Editing a nanobody against an archaeal (2Fe-2S)-binding protein

The starting design was a 121-residue nanobody (VHH) that sat against an archaeal (2Fe-2S)-binding protein using both its CDR loops and its framework. All structures and binding effects here came from computation, with nothing measured. Numbering runs sequentially along each chain, without an antibody scheme.

Target sequence: MAKVYIINDDKWVDVPDGENLGKLDGQSSILFACHEGVCGSCLSHIVEGKENLEEPSDYEKQMLEMMGASEDQRLLCITKIKGGEVKVKQ

Starting nanobody: DVQLQESGGGSVQAGGSLTLSCTASGLSSNNNYSGWYRQAPGKERELIATIDPDGSTQYKDSVQGRFIITRDNTGDNTKSTVTLQMNRLKPEDTAVYYCNTFDYDRFRMTWGQGTRVTVSS

Here is the predicted structure of the unmutated complex.
Amino acid sequence: MAKVYIINDDKWVDVPDGENLGKLDGQSSILFACHEGVCGSCLSHIVEGKENLEEPSDYEKQMLEMMGASEDQRLLCITKIKGGEVKVKQ
Amino acid sequence: DVQLQESGGGSVQAGGSLTLSCTASGLSSNNNYSGWYRQAPGKERELIATIDPDGSTQYKDSVQGRFIITRDNTGDNTKSTVTLQMNRLKPEDTAVYYCNTFDYDRFRMTWGQGTRVTVSS
Repeated sequence: MAKVYIINDDKWVDVPDGENLGKLDGQSSILFACHEGVCGSCLSHIVEGKENLEEPSDYEKQMLEMMGASEDQRLLCITKIKGGEVKVKQ
Repeated sequence: DVQLQESGGGSVQAGGSLTLSCTASGLSSNNNYSGWYRQAPGKERELIATIDPDGSTQYKDSVQGRFIITRDNTGDNTKSTVTLQMNRLKPEDTAVYYCNTFDYDRFRMTWGQGTRVTVSS
């Protein structure tokens, strides 16, 4: 089981290895709306454990660019965690 | 090409209301996702409200119950107006407000230039 620390909530949430982080929907204060990466509601900073995330797809890279996201931000709804621990903040 | 024009910003006393409008032209269809964002001085731009192509809405907790997003694109698929009704405004709502629209058919995101809202205590 991978683990995601939600800094905003000061809690850990367990997710299966290889799982899409859209799975956090309803388990944290992070807002998930479109689940398609277009609205930016799930846009979050990766504070620690970036290496434990799959690299952004070309689609995610394009959406991040169109939103003007910082280099440490990801669209969690279309981001997969390989395993291990990741810390995120909105 | 899609063009967005925000309007309705201005200064208001705490507890007041404002209505922001975002008029889009040059749309390919009704298949659009639209959102309102705000950026306060020294802070990052944040999403506060969305409306999907089906009309479903989502709100950030800090504005839930005070802000209402609506969209009118009836009759003319090349134009739409997305409105943000802001009630019970607080000084913390002071920011530049931006609308955006994502055109699913063209895979194109367009941002407005922003409209300033100032809420005085």

Along the target's loops, binder Y33 lay against C34, V38 and C39, binder Q58 against A33, and binder Y104 hydrogen-bonded to E36. On a helical patch, binder F107 and M109 together covered target Y59, Q62, M63, M66 and M67, while binder F102 bridged target V38 and M63. In the framework, Y37, R45 and W111 hydrogen-bonded to the backbone of target C39, M67 and M66, respectively. Binder E44 also bonded to target H45, and binder L47 rested on target S41.

Each step edited the binder and was compared with the baseline, the best design up to that point.

Step 1. Y33M replaced the CDR1 tyrosine that lay against target C34, V38 and C39. This binder was predicted to hold the target about as tightly as the baseline, which stayed in place. Methionine reached the same three residues, suggesting that a sizeable nonpolar side chain could serve here without an aromatic ring.

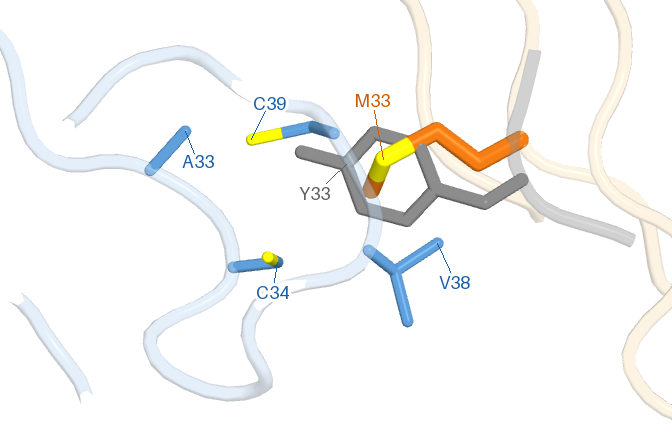
Y33M beside target C34, V38 and C39, with the old side chain gray, the new one orange and target residues blue. Only one of the repeated predictions is pictured each time, with dashes for its possible hydrogen bonds; the discussion ignores those that don't recur across predictions.

Step 2. Y33N+Y104N changed the same tyrosine plus the one in CDR3 that touched target V38 and hydrogen-bonded to E36. The pair likely disfavored complex formation strongly and was dropped. No reliable pose emerged. Two small polar amides probably covered much less target surface than two rings, though the loss could not be assigned to either edit.

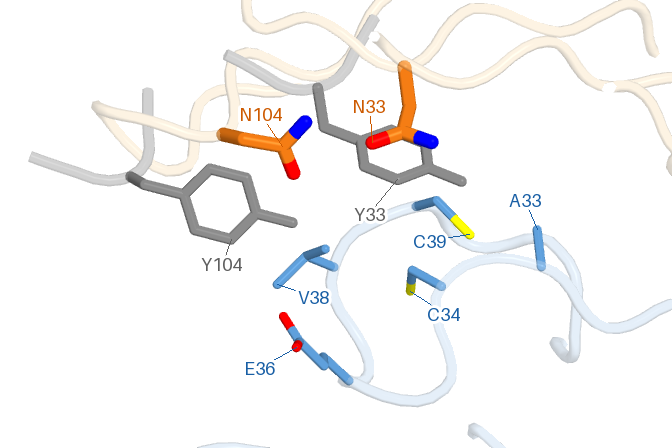
Y33N+Y104N near target C34, E36, V38 and C39.

Step 3. Y33E put glutamate in place of the ring resting on target C34, V38 and C39. Its predicted effect was to weaken binding greatly, so tyrosine stayed. The variant could not be placed with confidence. Burying a carboxylate against valine and cysteines would cost it its water, and nearby target E36 may have added repulsion.

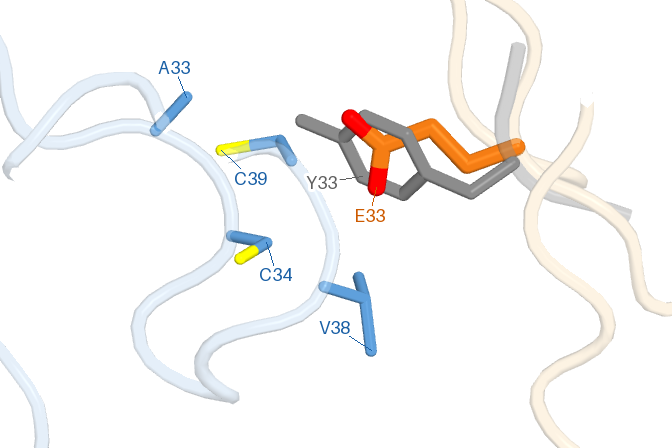
Y33E laid onto the earlier design's pose, with target C34, V38 and C39.

Step 4. D103E lengthened a CDR3 aspartate that had no consistent contact with the target. In this variant, predicted recognition of the target was better, and it became the baseline. The glutamate made no consistent contact either, so the contacts did not explain the gain. An effect on the loop between binder F102 and Y104 was possible, but only a guess.

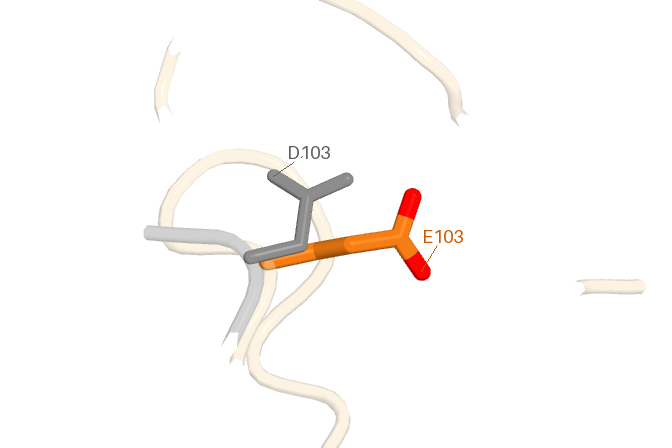
D103E, with no target residue close enough to be drawn.

Step 5. F107Y added a hydroxyl to the CDR3 ring nestled among target Y59, Q62, M63 and M66. The variant showed sharply reduced binding in the prediction and was discarded. It had no dependable pose. The helical patch may have offered neither room nor a hydrogen-bond partner for a polar group at the ring's tip.

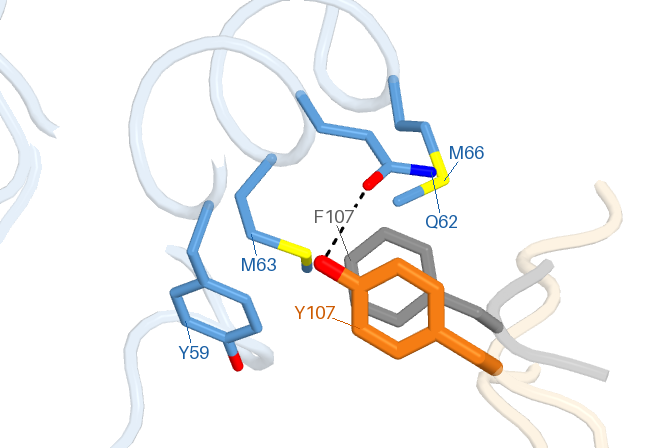
F107Y among target Y59, Q62, M63 and M66.

Step 6. Y33R+Y104F replaced the tyrosine on target V38 and C39 and removed the hydroxyl from the one bonded to target E36. When the pair was modeled, the complex was heavily destabilized, and the baseline stood. No trustworthy pose was found. A charge on a nonpolar patch and a forfeited hydrogen bond were both plausible causes, but the step could not separate them.

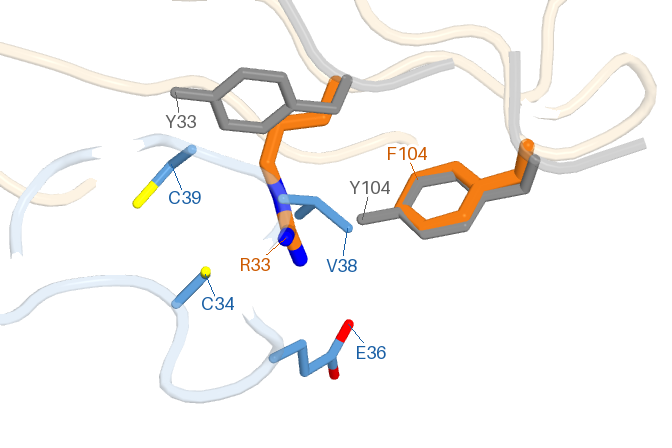
Y33R+Y104F near target C34, E36, V38 and C39.

Step 7. Y59H+F102I changed the binder's own Y59, a CDR2 residue that only grazed target L31, and the CDR3 ring spanning target V38 and M63. This binder was predicted to hold the target far more loosely and was set aside. Its placement was uncertain. Isoleucine may have been too short to bridge the loop and helix, although neither edit was tested alone.

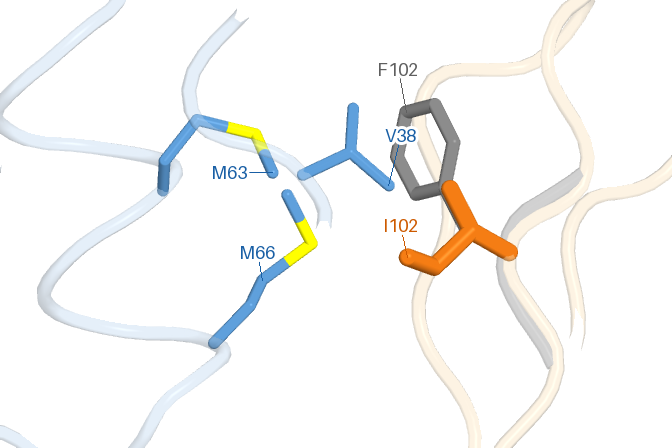
F102I laid onto the earlier design's pose, with target V38, M63 and M66.

Step 8. M109S shortened the CDR3 methionine lying against target M66 and M67. The edit likely disfavored complex formation by a wide margin, so methionine stayed. No convincing pose came out. Methionines are flexible and greasy and nest well against each other, and a small polar serine presumably left the target's pair uncovered.

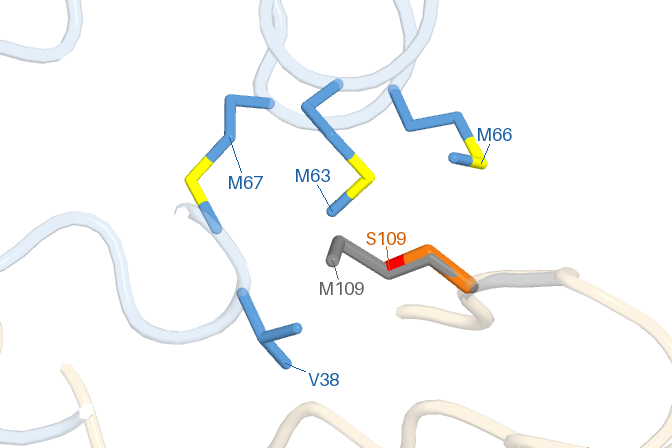
M109S laid onto the earlier design's pose, with target M63, M66 and M67.

Step 9. Y104I swapped out the tyrosine that leaned on target E36 and V38 and hydrogen-bonded to E36. What this did to modeled binding was weaken it, and the edit was not kept. Isoleucine made no lasting contact with the target. Nonpolar character alone apparently could not replace the ring's reach and the hydrogen bond.

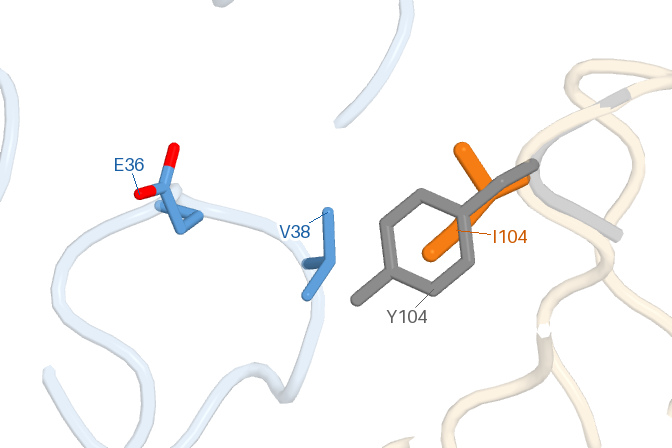
Y104I beside target E36 and V38.

Step 10. F107Q put an amide where the ring had met target Y59, Q62, M63 and M66. In this variant, computed recognition of the target was much poorer, so phenylalanine stayed. Glutamine made a backbone hydrogen bond with target Q62, but the ring's packing was gone, and binder Y104 no longer packed against target E36. A polar link seemed a poor trade for broad nonpolar contact.

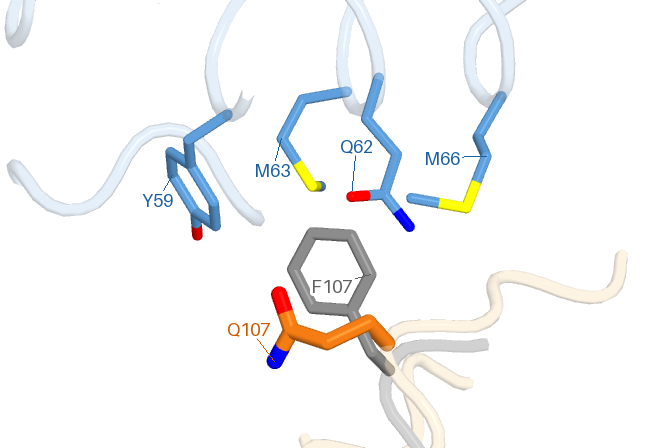
F107Q with target Y59, Q62, M63 and M66.

Step 11. Y33F removed the hydroxyl from the ring that, in this baseline, rested on target V38 and C39. The variant showed improved predicted binding and became the baseline, carrying D103E along. Phenylalanine touched the same two residues, so no new contact accounted for the gain. It probably kept the packing while avoiding the cost of partly burying a hydroxyl.

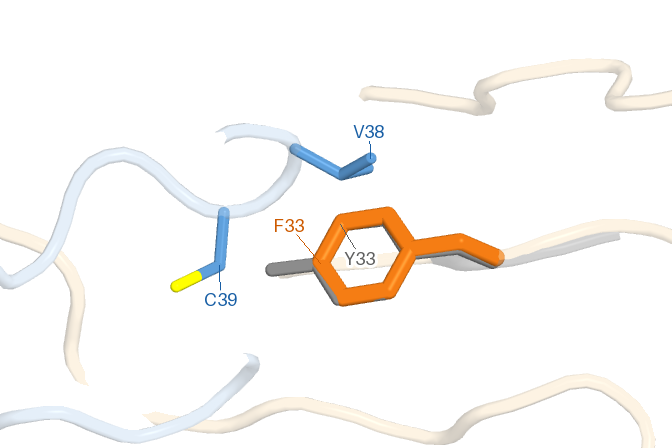
Y33F against target V38 and C39.

Step 12. Q58D+R108Q changed the CDR2 glutamine that touched target A33 and hydrogen-bonded to its backbone, plus a CDR3 arginine that just brushed target M66. When the pair was modeled, the complex was essentially unaffected, and the baseline was retained. Binder D58 still touched A33 but lacked the hydrogen bond, and Q108 brushed M66 as before. That bond looked dispensable, unless the two edits offset each other.

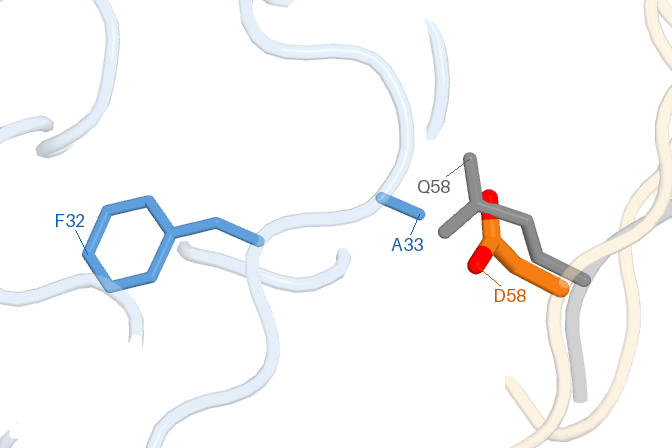
Q58D beside target F32 and A33.

Step 13. T50S+F107Q trimmed a CDR2 threonine in slight contact with target C39 and again replaced the ring on target Y59, Q62, M63 and M66. This binder was expected to grip the target far more loosely and was dropped. It gave no credible pose. F107Q alone had already been very costly in step 10, so little could be learned about T50S.

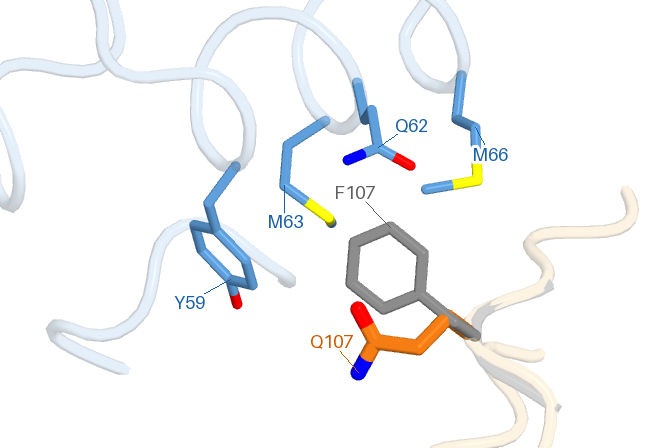
F107Q laid onto the earlier design's pose, with target Y59, Q62, M63 and M66.

Step 14. T50V exchanged a hydroxyl for a methyl on the threonine skimming target C39. The edit likely left complex formation about unchanged, and the baseline held. Valine lightly touched target A33 as well as C39. Binder F33 picked up target C34 and binder K60 hydrogen-bonded to target Q90, while binder F102 lost target M66 and binder Y104 lost target V38. These shifts may have canceled out.

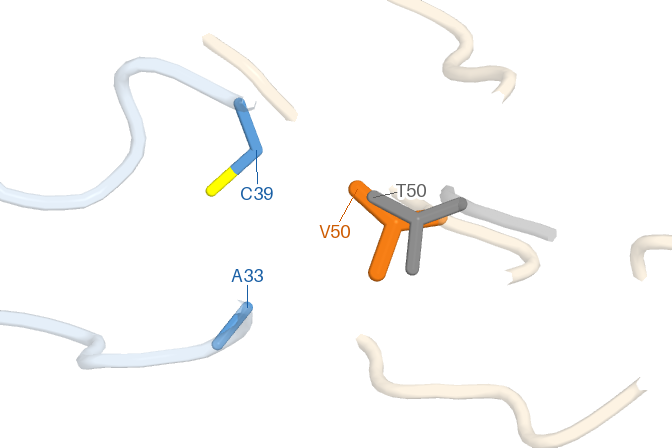
T50V near target A33 and C39.

Step 15. T50V+Q58D changed both the threonine near target C39 and the glutamine bonded to the backbone of target A33. Its computed effect was to strengthen binding, and both edits joined the baseline. Binder V50 grazed A33 and C39, D58 lay against A33 without the hydrogen bond, and F33 gained target C34. Neither edit had helped in its earlier setting, so the gain belonged to the pair. Perhaps a less polar residue at 50 and a shorter one at 58 together let the target loop settle better.

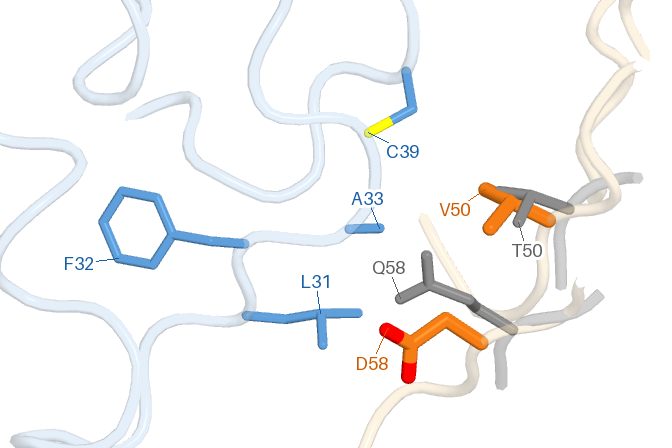
T50V+Q58D with target L31, F32, A33 and C39.

Step 16. F33K+Y104L replaced the ring on target C34, V38 and C39 and the tyrosine bonded to target E36. In this variant, predicted recognition of the target was far poorer, and it was discarded. No pose could be trusted. Either edit could have contributed, since a charge at 33 had fared badly in step 3 and an aliphatic residue at 104 had lost ground in step 9.

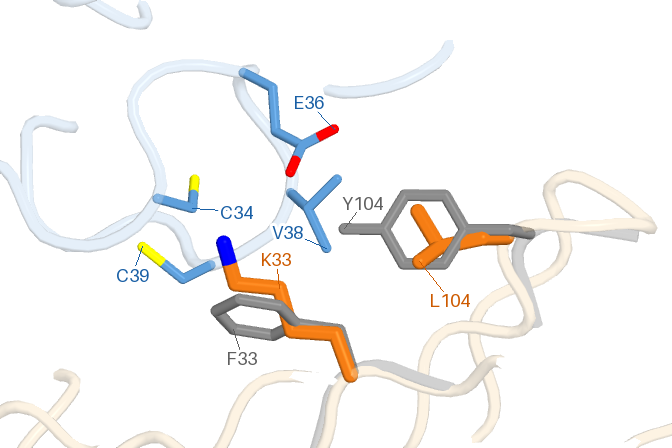
F33K+Y104L laid onto the earlier design's pose, with target C34, E36, V38 and C39.

Step 17. R108Q, this time alone, neutralized the arginine at the fringe of target M66. The variant showed roughly unchanged binding in the model, so arginine stayed. Glutamine made the same glancing contact, suggesting that the charge at this position mattered little.

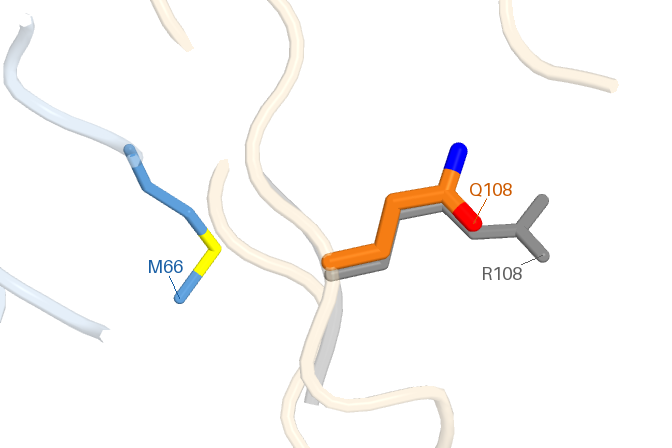
R108Q beside target M66.

The overall best design came from step 15 and carried Y33F+T50V+Q58D+D103E. It was predicted to bind far better than the starting design, with moderate confidence in the modeled interface.

Final nanobody: DVQLQESGGGSVQAGGSLTLSCTASGLSSNNNFSGWYRQAPGKERELIAVIDPDGSTDYKDSVQGRFIITRDNTGDNTKSTVTLQMNRLKPEDTAVYYCNTFEYDRFRMTWGQGTRVTVSS

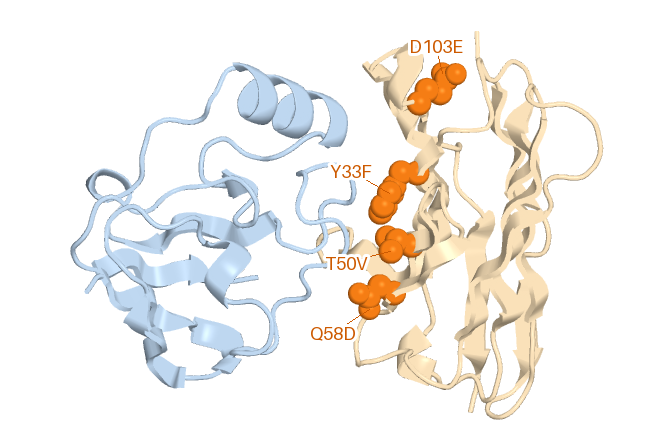
The whole final complex, with the target pale blue, the binder pale orange and side chains that differ from the start as orange spheres.

For this target, the predictions favored nonpolar cover on two patches. Over target C34, V38 and C39, binder position 33 did best with phenylalanine, while methionine matched tyrosine. Over the helical patch, they favored F107 against target Y59, Q62, M63 and M66, and M109 against target M66 and M67. Binder F102 linked the patches, though it was only ever changed in a pair. At target E36, the preferred partner was binder Y104, which offered both a ring and a hydrogen bond.

Around the edge, the predictions favored binder V50 and D58 together near target A33, and E103 for reasons the contacts did not reveal. Position 108 accepted arginine or glutamine. Framework residues Y37, E44, R45, L47 and W111 still held their contacts in the final model but were never varied.

The predictions argued against charge at binder position 33, a hydroxyl or amide at 107, a small polar residue at 109, and giving up tyrosine at 104.